# A helical minibinder against a putative restriction endonuclease domain

The surface covered by the binder ran from one face of a target helix, across neighbouring strands, to the loops beside them, and offered a mixture of aromatic, aliphatic and charged side chains. The target was a putative restriction endonuclease domain-containing protein from Bacillales, and the binder was a 65-residue minibinder that met it with two helices.

Target sequence: MSIPQQSKSYSYADYLSWDDDVFCEVIDGMIISMSPSPTPLHQDIADELTAEFKIFLRNKDCRAFSAPIDVCLFANKEIKTKDIKDWVQPDLIVVCDENKIGEKNIIGAPDLVIEILSPSTAKNDRLIKYNSYEKAGVMEYWIVDPYNQTIEVYLLENGAYHRNGVYFKDDILKVHLLEDFQIDLNLIFKN

Starting binder: NKPLLIRTFKYIIEIAKKLLEAIKNAKEGDPEAIKEINKLIVMLEQLIDFFELVYEQYVEEEEEQ

In silico complex, binder last:
């Protein structure tokens, strides 16, 4: 089974009919990303962040997941896959509502999303994802820049993102979603 | 995207003001001011890049109407 040409609107039902090892991200029925090949730098940062969240969350109600895992941002339990037009595979998510954890995917907006920039990240993809996470109700959104060694944090307030701050390698980042959780960014940005 | 454009511009102004203050402090010999200047430059560059993306989308939407 092959990926159709980008001349039509795709649904999650279409995506599920493709080969199991094909990944793409779709917003408003349009493919925005195909099976990216992340760099070792991207993966090292992703793995370090995942470890920090997994250790903190071990005996808590929220759960962290790393890519690849499908997140159907605007879905609920009643929507049919043919009607799902938005899904992504964020680098890291935190989900505190276990009812959103489906058998094969995450149904609805995670509470926290982390995206790590890569050389293949198109500029427009950042704006598209920013708007989609805001609209979906993702409470805390991080943009990690491996080149500048920064984490830009957005917090959702009254339906709109507000820039909480930009954190650098020498900072301690307090995770706003999770009380008493902070990360020493020297552990994330080792060089 | 007019509200996002305005919000991003407001952040740019806030960071630009902090950068000017950090430059004044560095001229007075505050050694921590140089580190602050470097961080504010990164923050400002990222905000300007994002503002340009939002602005280009805003202009394209106006021209299509």
């Amino acid at each position: 089974m092959s990926i159709p040409q980008q001349s039509k609107s795709y649904s999650y039902a279409d995506y599920l009919s493709w080969d199991d090892d094909v990944f793409c991200e779709v917003i408003d029925g349009m493919i925005i990303s195909m099976s990216p090949s992340p760099t070792p730098l991207h993966q090292d940062i992703a793995d370090e962040l995942t470890a920090e969240f997994k250790i903190f969350l071990r005996n808590k109600d929220c759960r962290a997941f790393s890519a690849p895992i499908d997140v159907c941002l605007f879905a609920n339990k009643e929507i049919k896959t043919k009607d799902i037009k938005d899904w992504v595979q964020p680098d890291l998510i935190v989900v505190c509502d276990e009812n959103k954890i489906g058998e094969k995917n995450i149904i609805g907006a995670p509470d926290l999303v982390i995206e790590i920039l890569s050389p293949s990240t198109a500029k427009n993809d950042r704006l598209i994802k920013y708007n989609s996470y805001e609209k979906a109700g993702v409470m805390e959104y991080w943009i990690v820049d491996p080149y500048n060694q920064t984490i830009e944090v957005y917090l959702l307030e009254n339906g709109a993102y507000h820039r909480n701050g930009v954190y650098f390698k020498d900072d301690i980042l307090k995770v706003h979603l999770l009380e008493d959780f902070q990360i020493d960014l020297n552990l994330i940005f080792k060089n | 995207n007019k509200p996002l454009l305005i919000r991003t511009f407001k952040y740019i102004i806030e960071i630009a003001k902090k950068l000017l203050e950090a430059i004044k402090n560095a001229k007075e010999g505050d050694p921590e001011a140089i580190k602050e200047i470097n961080k504010l430059i990164v923050m400002l560059e990222q905000l300007i890049d994002f503002f340009e993306l939002v602005y280009e989308q805003y202009v394209e939407e106006e021209e299509e109407q």

All structures, and all verdicts on whether an edit helped, hurt or left binding alone, came from computation rather than measurement.

## Helix 2 near the target's Phe168, and position 15 in helix 1

Lys39Gln, in helix 2 of the starting binder, sent computed binding sharply down. The lysine had rested against the target's Phe168 and formed salt bridges with Asp170 and Asp171. The variant could not be placed reliably on the target. Glutamine is shorter and neutral, so the loss of a positive charge beside this acidic loop was a likely cause.

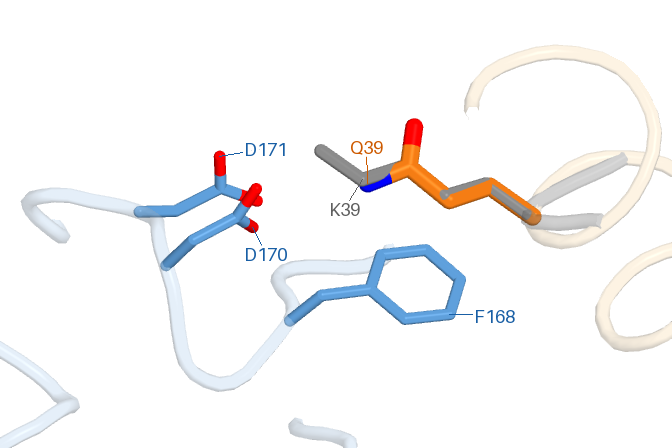
Lys39Gln overlaid on the earlier pose near the target's Phe168, Asp170 and Asp171, with the old side chain gray, the new one orange and target residues blue. These views use one predicted model apiece and draw its polar contacts as dashes; only those that persist from model to model count as bonds in the text.

Ile15Gln, in helix 1, was predicted to bind far more weakly than the starting design. Ile15 had made no consistent contact with the target, yet the variant had no dependable binding mode, so the contacts did not explain the result. A polar side chain here may have disturbed the binder's own hydrophobic packing.

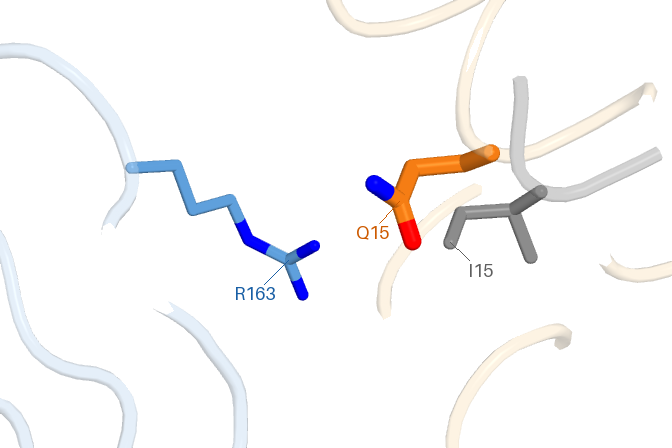
Ile15Gln overlaid on the earlier pose, with the target's Arg163.

With Val42Ile, in helix 2, the modelled interface improved. Like valine, isoleucine lay against the target's Asn148 and Phe168, and farther along the helix the binder's Phe50 picked up a contact with the target's Arg126. The extra carbon may have filled the space better while keeping valine's branched shape. This variant became the best design so far.

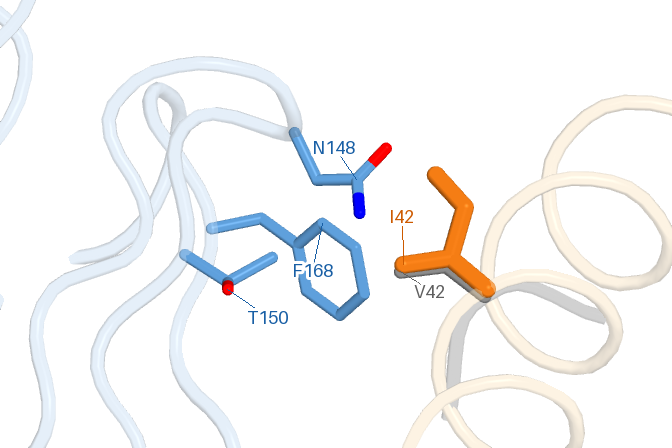
Val42Ile beside the target's Asn148, Thr150 and Phe168.

Ile42Met underperformed that design in silico by a wide margin. Where isoleucine had nestled against the target's Asn148 and Phe168, methionine yielded no trustworthy complex. All three residues tried here were hydrophobic, which suggested that the site preferred a compact, β-branched side chain to a long, flexible one. Ile42 stayed.

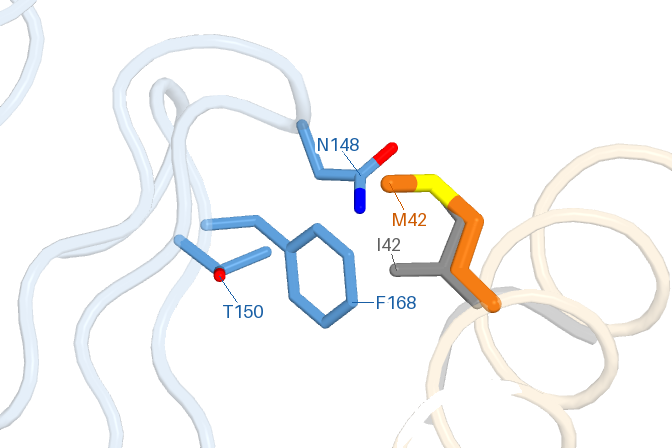
Ile42Met overlaid on the earlier pose, with the target's Asn148, Thr150 and Phe168.

Lys39Gln, now made alongside Ile42, again caused predicted affinity to fall steeply. In this background the lysine had touched the target's Phe168 and paired with Asp170, and without it the binder's placement was once more uncertain. The gain at position 42 evidently could not make up for losing the lysine, which was retained.

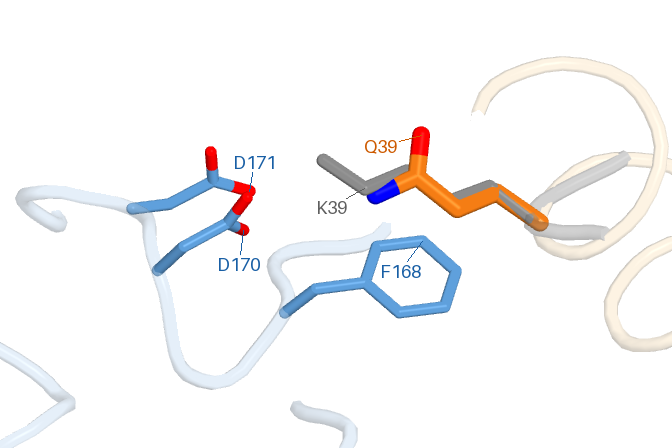
Lys39Gln overlaid on the pose of the Ile42 design, near the target's Phe168, Asp170 and Asp171.

Met43Ile raised computed binding. Both side chains sat against the target's Val166 and Phe168, so no new partner accounted for the gain. Isoleucine has fewer rotatable bonds and may have covered this hydrophobic patch at a lower cost in flexibility. The edit was carried forward.

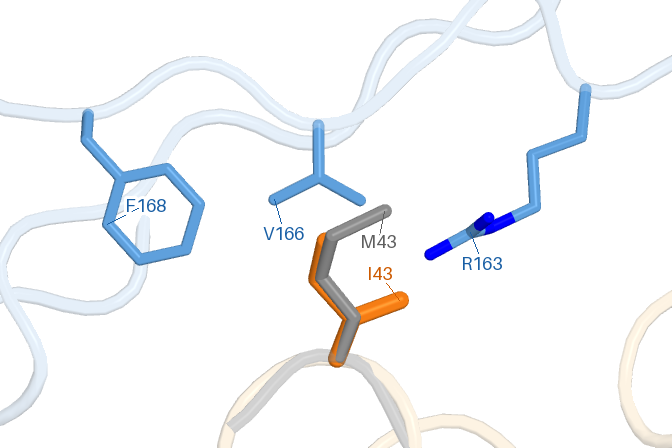
Met43Ile beside the target's Arg163, Val166 and Phe168.

## Contacts along the target's strands and helix

Under Lys39Arg/Gln46Ile, both in helix 2, the modelled interface deteriorated. Arginine kept the lysine's contacts with the target's Phe168 and Asp170 and also reached Asp171. At position 46, hydrogen bonds to the target's Asp145 and Thr150 gave way to a nonpolar contact with Glu152, and the binder's Arg7 lost its hydrogen bond to the backbone of the target's Tyr161. The added salt bridge did not bring a net gain, but this variant could not separate the two edits. Neither was kept.

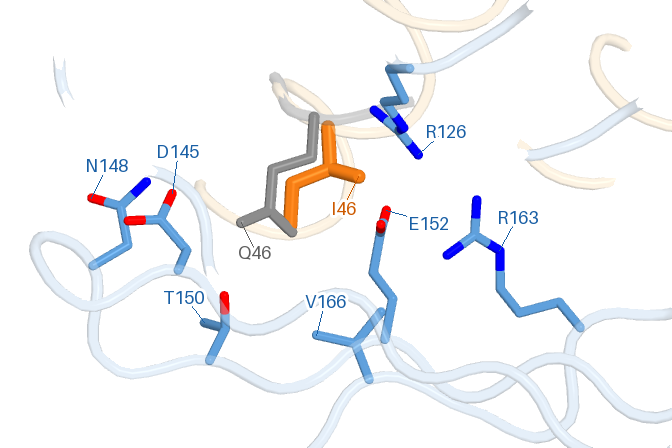
Gln46Ile among target residues including Asp145, Thr150 and Glu152.

Predicted affinity fell a long way with Arg7Tyr/Lys35Gln, and the pair was dropped. In helix 1, Arg7 had formed a salt bridge with the target's Glu134 and a hydrogen bond to the backbone of Tyr161, whereas tyrosine found no lasting partner. In helix 2, the salt bridge from Lys35 to the target's Asp170 became a neutral hydrogen bond. Each edit removed a positive charge facing an acidic residue, and either could have contributed.

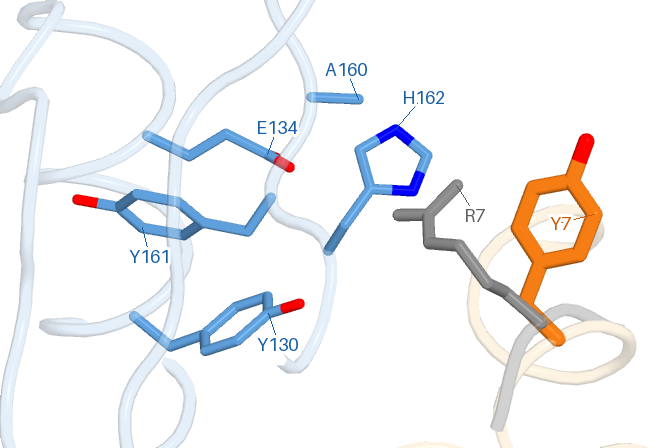
Arg7Tyr near the target's Tyr130, Glu134 and Tyr161.

Tyr11Phe/Leu53Lys was predicted to bind much more weakly and was also set aside. Tyr11, in helix 1, had leaned on the target's Arg163 and hydrogen-bonded to its backbone, while Leu53, in helix 2, had lain against the target's Lys123. The variant settled into no reliable position. Phenylalanine lacks tyrosine's hydroxyl, and the new lysine would have faced another positive charge, so both edits were plausible causes.

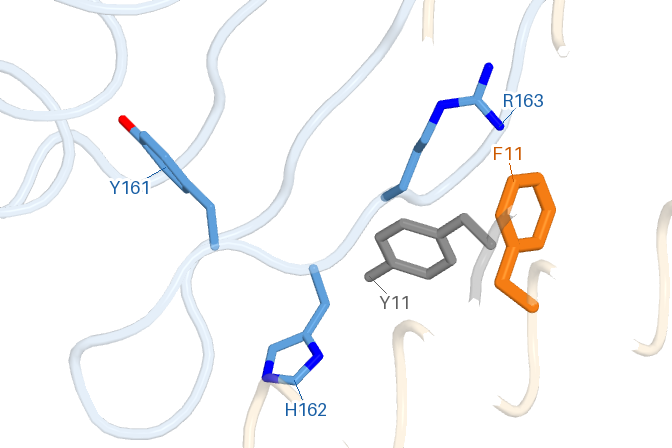
Tyr11Phe overlaid on the earlier pose, with the target's Tyr161, His162 and Arg163.

Ile12Val/Leu47Ser outperformed the best design so far in silico and replaced it. Position 12, in helix 1, had no persistent target contact before or after. In helix 2, Leu47 had pressed against the target's Arg163, and serine hydrogen-bonded to it instead. A small polar group may have suited arginine's charged end better, although a contribution from Val12 could not be excluded.

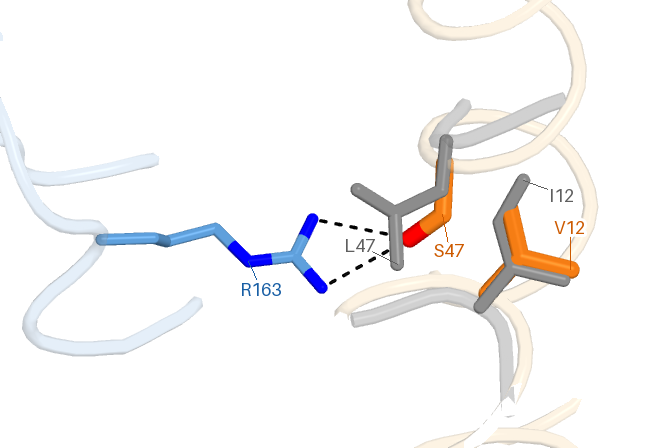
Leu47Ser and Ile12Val, shown with the target's Arg163.

Phe50Trp, in helix 2, left computed binding about the same. Tryptophan met the same residues of the target helix as phenylalanine, namely Arg126, Leu127 and Tyr130, and the binder's Glu56 gained a salt bridge with the target's Lys123. The site appeared to have room for a larger ring without rewarding it, and Phe50 remained.

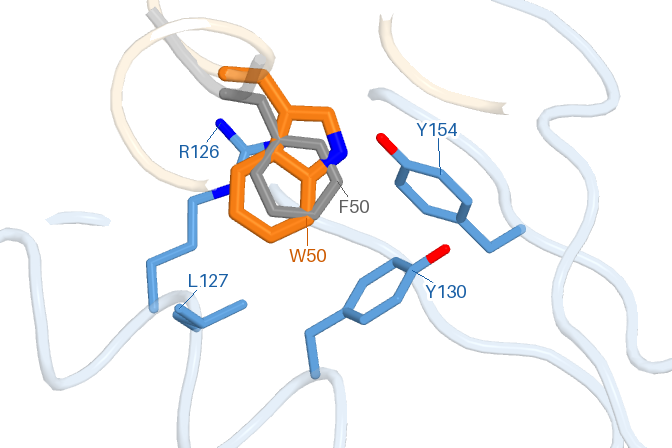
Phe50Trp beside the target's Arg126, Leu127, Tyr130 and Tyr154.

Computed binding went down with Ile15Val/Ser47Leu. Position 15 only grazed the target's Arg163 with either side chain, while the return of leucine at 47 traded the hydrogen bond to Arg163 for a nonpolar contact. This agreed with a preference for serine, but the smaller residue at 15 might also have loosened the binder's packing. Ile15 and Ser47 were retained.

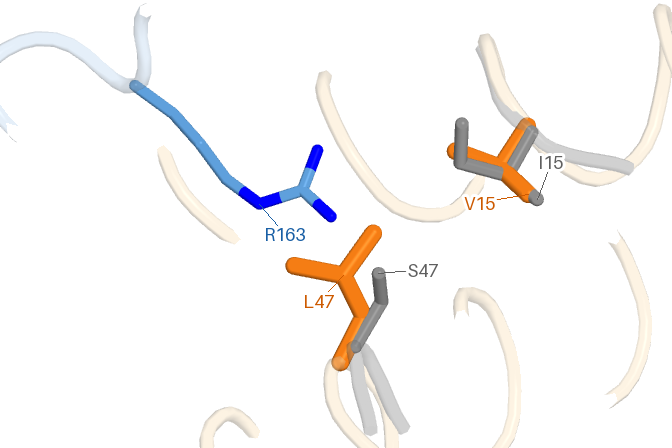
Ser47Leu and Ile15Val, shown with the target's Arg163.

Lys39His/Phe50Leu made the modelled interface deteriorate severely and was discarded. Lys39 had engaged the target's Phe168 and Asp170, and Phe50 had covered Arg126, Leu127 and Tyr130, but the variant gave no credible docked arrangement. Histidine is shorter than lysine and mostly uncharged, and leucine lacks a broad aromatic face, so two separate parts of the interface may have suffered at once.

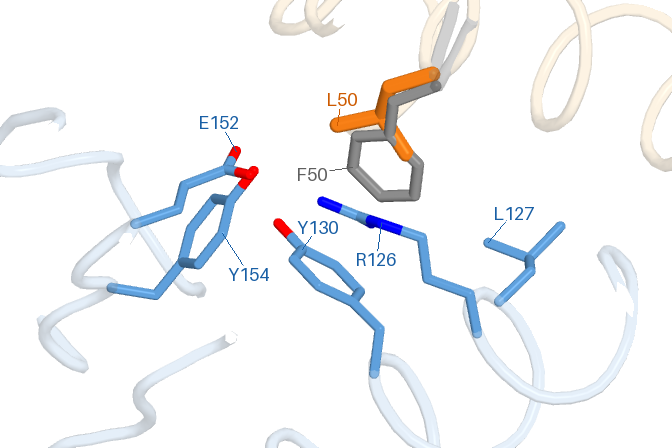
Phe50Leu overlaid on the earlier pose, near the target's Arg126, Leu127 and Tyr130.

Gln46Ile on its own left predicted affinity essentially unchanged. Hydrogen bonds to the target's Asp145 and Thr150 were again exchanged for contact with Glu152, and the binder's Phe50 gained the target's Tyr154 while losing Leu127. Those hydrogen bonds therefore seemed dispensable here. That cast some suspicion on Arg39 in the earlier pair, though the background had since changed. Gln46 stayed.

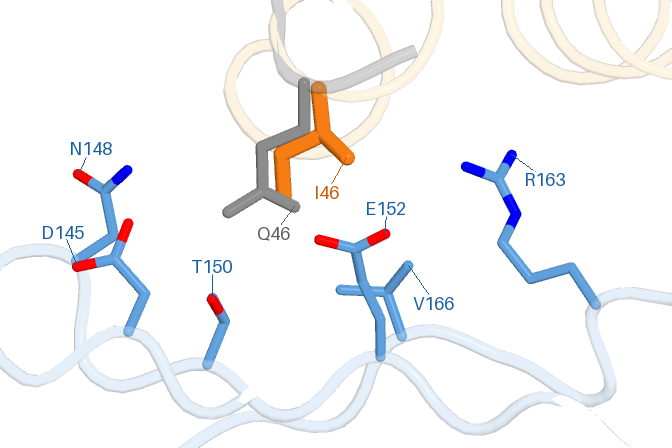
Gln46Ile with the target's Asp145, Thr150 and Glu152 among the surrounding residues.

## The binder's periphery and the target's helix

Predicted affinity rose with Lys10Glu/Glu64Ala, which became the best design so far. Neither position 10 in helix 1 nor position 64 near the end of helix 2 held a contact with the target, before or after. Elsewhere, the binder's Asn1 gained a hydrogen bond to the backbone of the target's Asn158 and a contact with Ala160, and the binder's Tyr11 reached the target's Tyr154. The effect was presumably indirect, perhaps a small shift in how helix 1 sat, and could not be assigned to either edit.

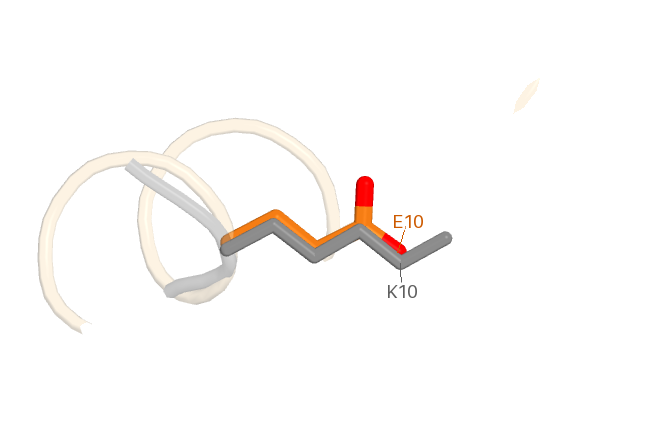
Lys10Glu, with no target residue close enough to be drawn.

Phe50Tyr was predicted to bind far more weakly, so phenylalanine was kept. Tyrosine still touched the target's Arg126 and Tyr130 and added a hydrogen bond to the backbone of Arg126, but it lost Leu127. Since the larger tryptophan had been tolerated, bulk alone was an unlikely cause. The hydroxyl may have been costly to bury, or may have drawn the ring out of place.

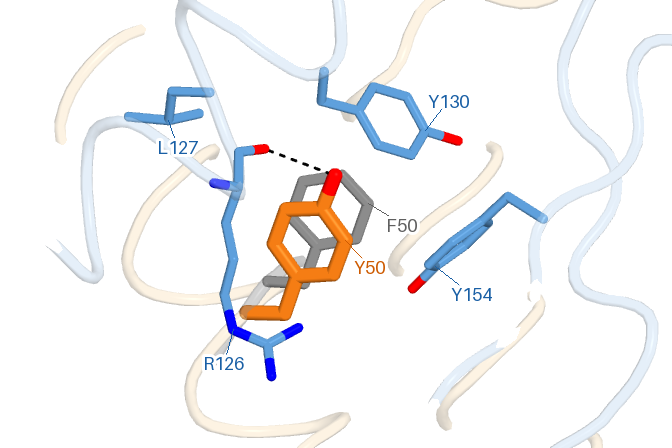
Phe50Tyr beside the target's Arg126, Leu127, Tyr130 and Tyr154.

## The whole interface

The best design overall carried Lys10Glu/Ile12Val/Val42Ile/Met43Ile/Leu47Ser/Glu64Ala. It had a confidently modelled interface and far outperformed the starting binder in silico.

Final binder: NKPLLIRTFEYVIEIAKKLLEAIKNAKEGDPEAIKEINKLIIILEQSIDFFELVYEQYVEEEEAQ

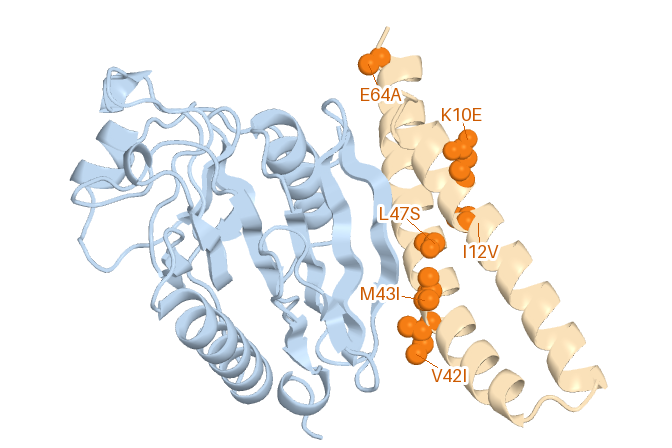
The final complex, with the target pale blue, the binder pale orange and the side chains that differ from the start as orange spheres.

Around the target's Phe168, the predictions favored compact, branched hydrophobic residues, with isoleucine at binder positions 42 and 43 preferred to methionine. They favored lysine at 39, facing the target's Asp170, and every variant that replaced it lowered computed binding. Against the target's helix, position 50 did best with phenylalanine or tryptophan, and tyrosine was the residue to avoid.

With less certainty, because the evidence came from paired edits, the predictions favored a small hydrogen-bonding serine at 47 and tyrosine at 11, both facing the target's Arg163. The same caution applied to the positive charges at 7 and 35, opposite the target's Glu134 and Asp170, and to leucine at 53 beside its Lys123. Position 46 accepted either glutamine or isoleucine. At position 15, despite little contact with the target, the predictions favored keeping the hydrophobic isoleucine and avoiding polar glutamine.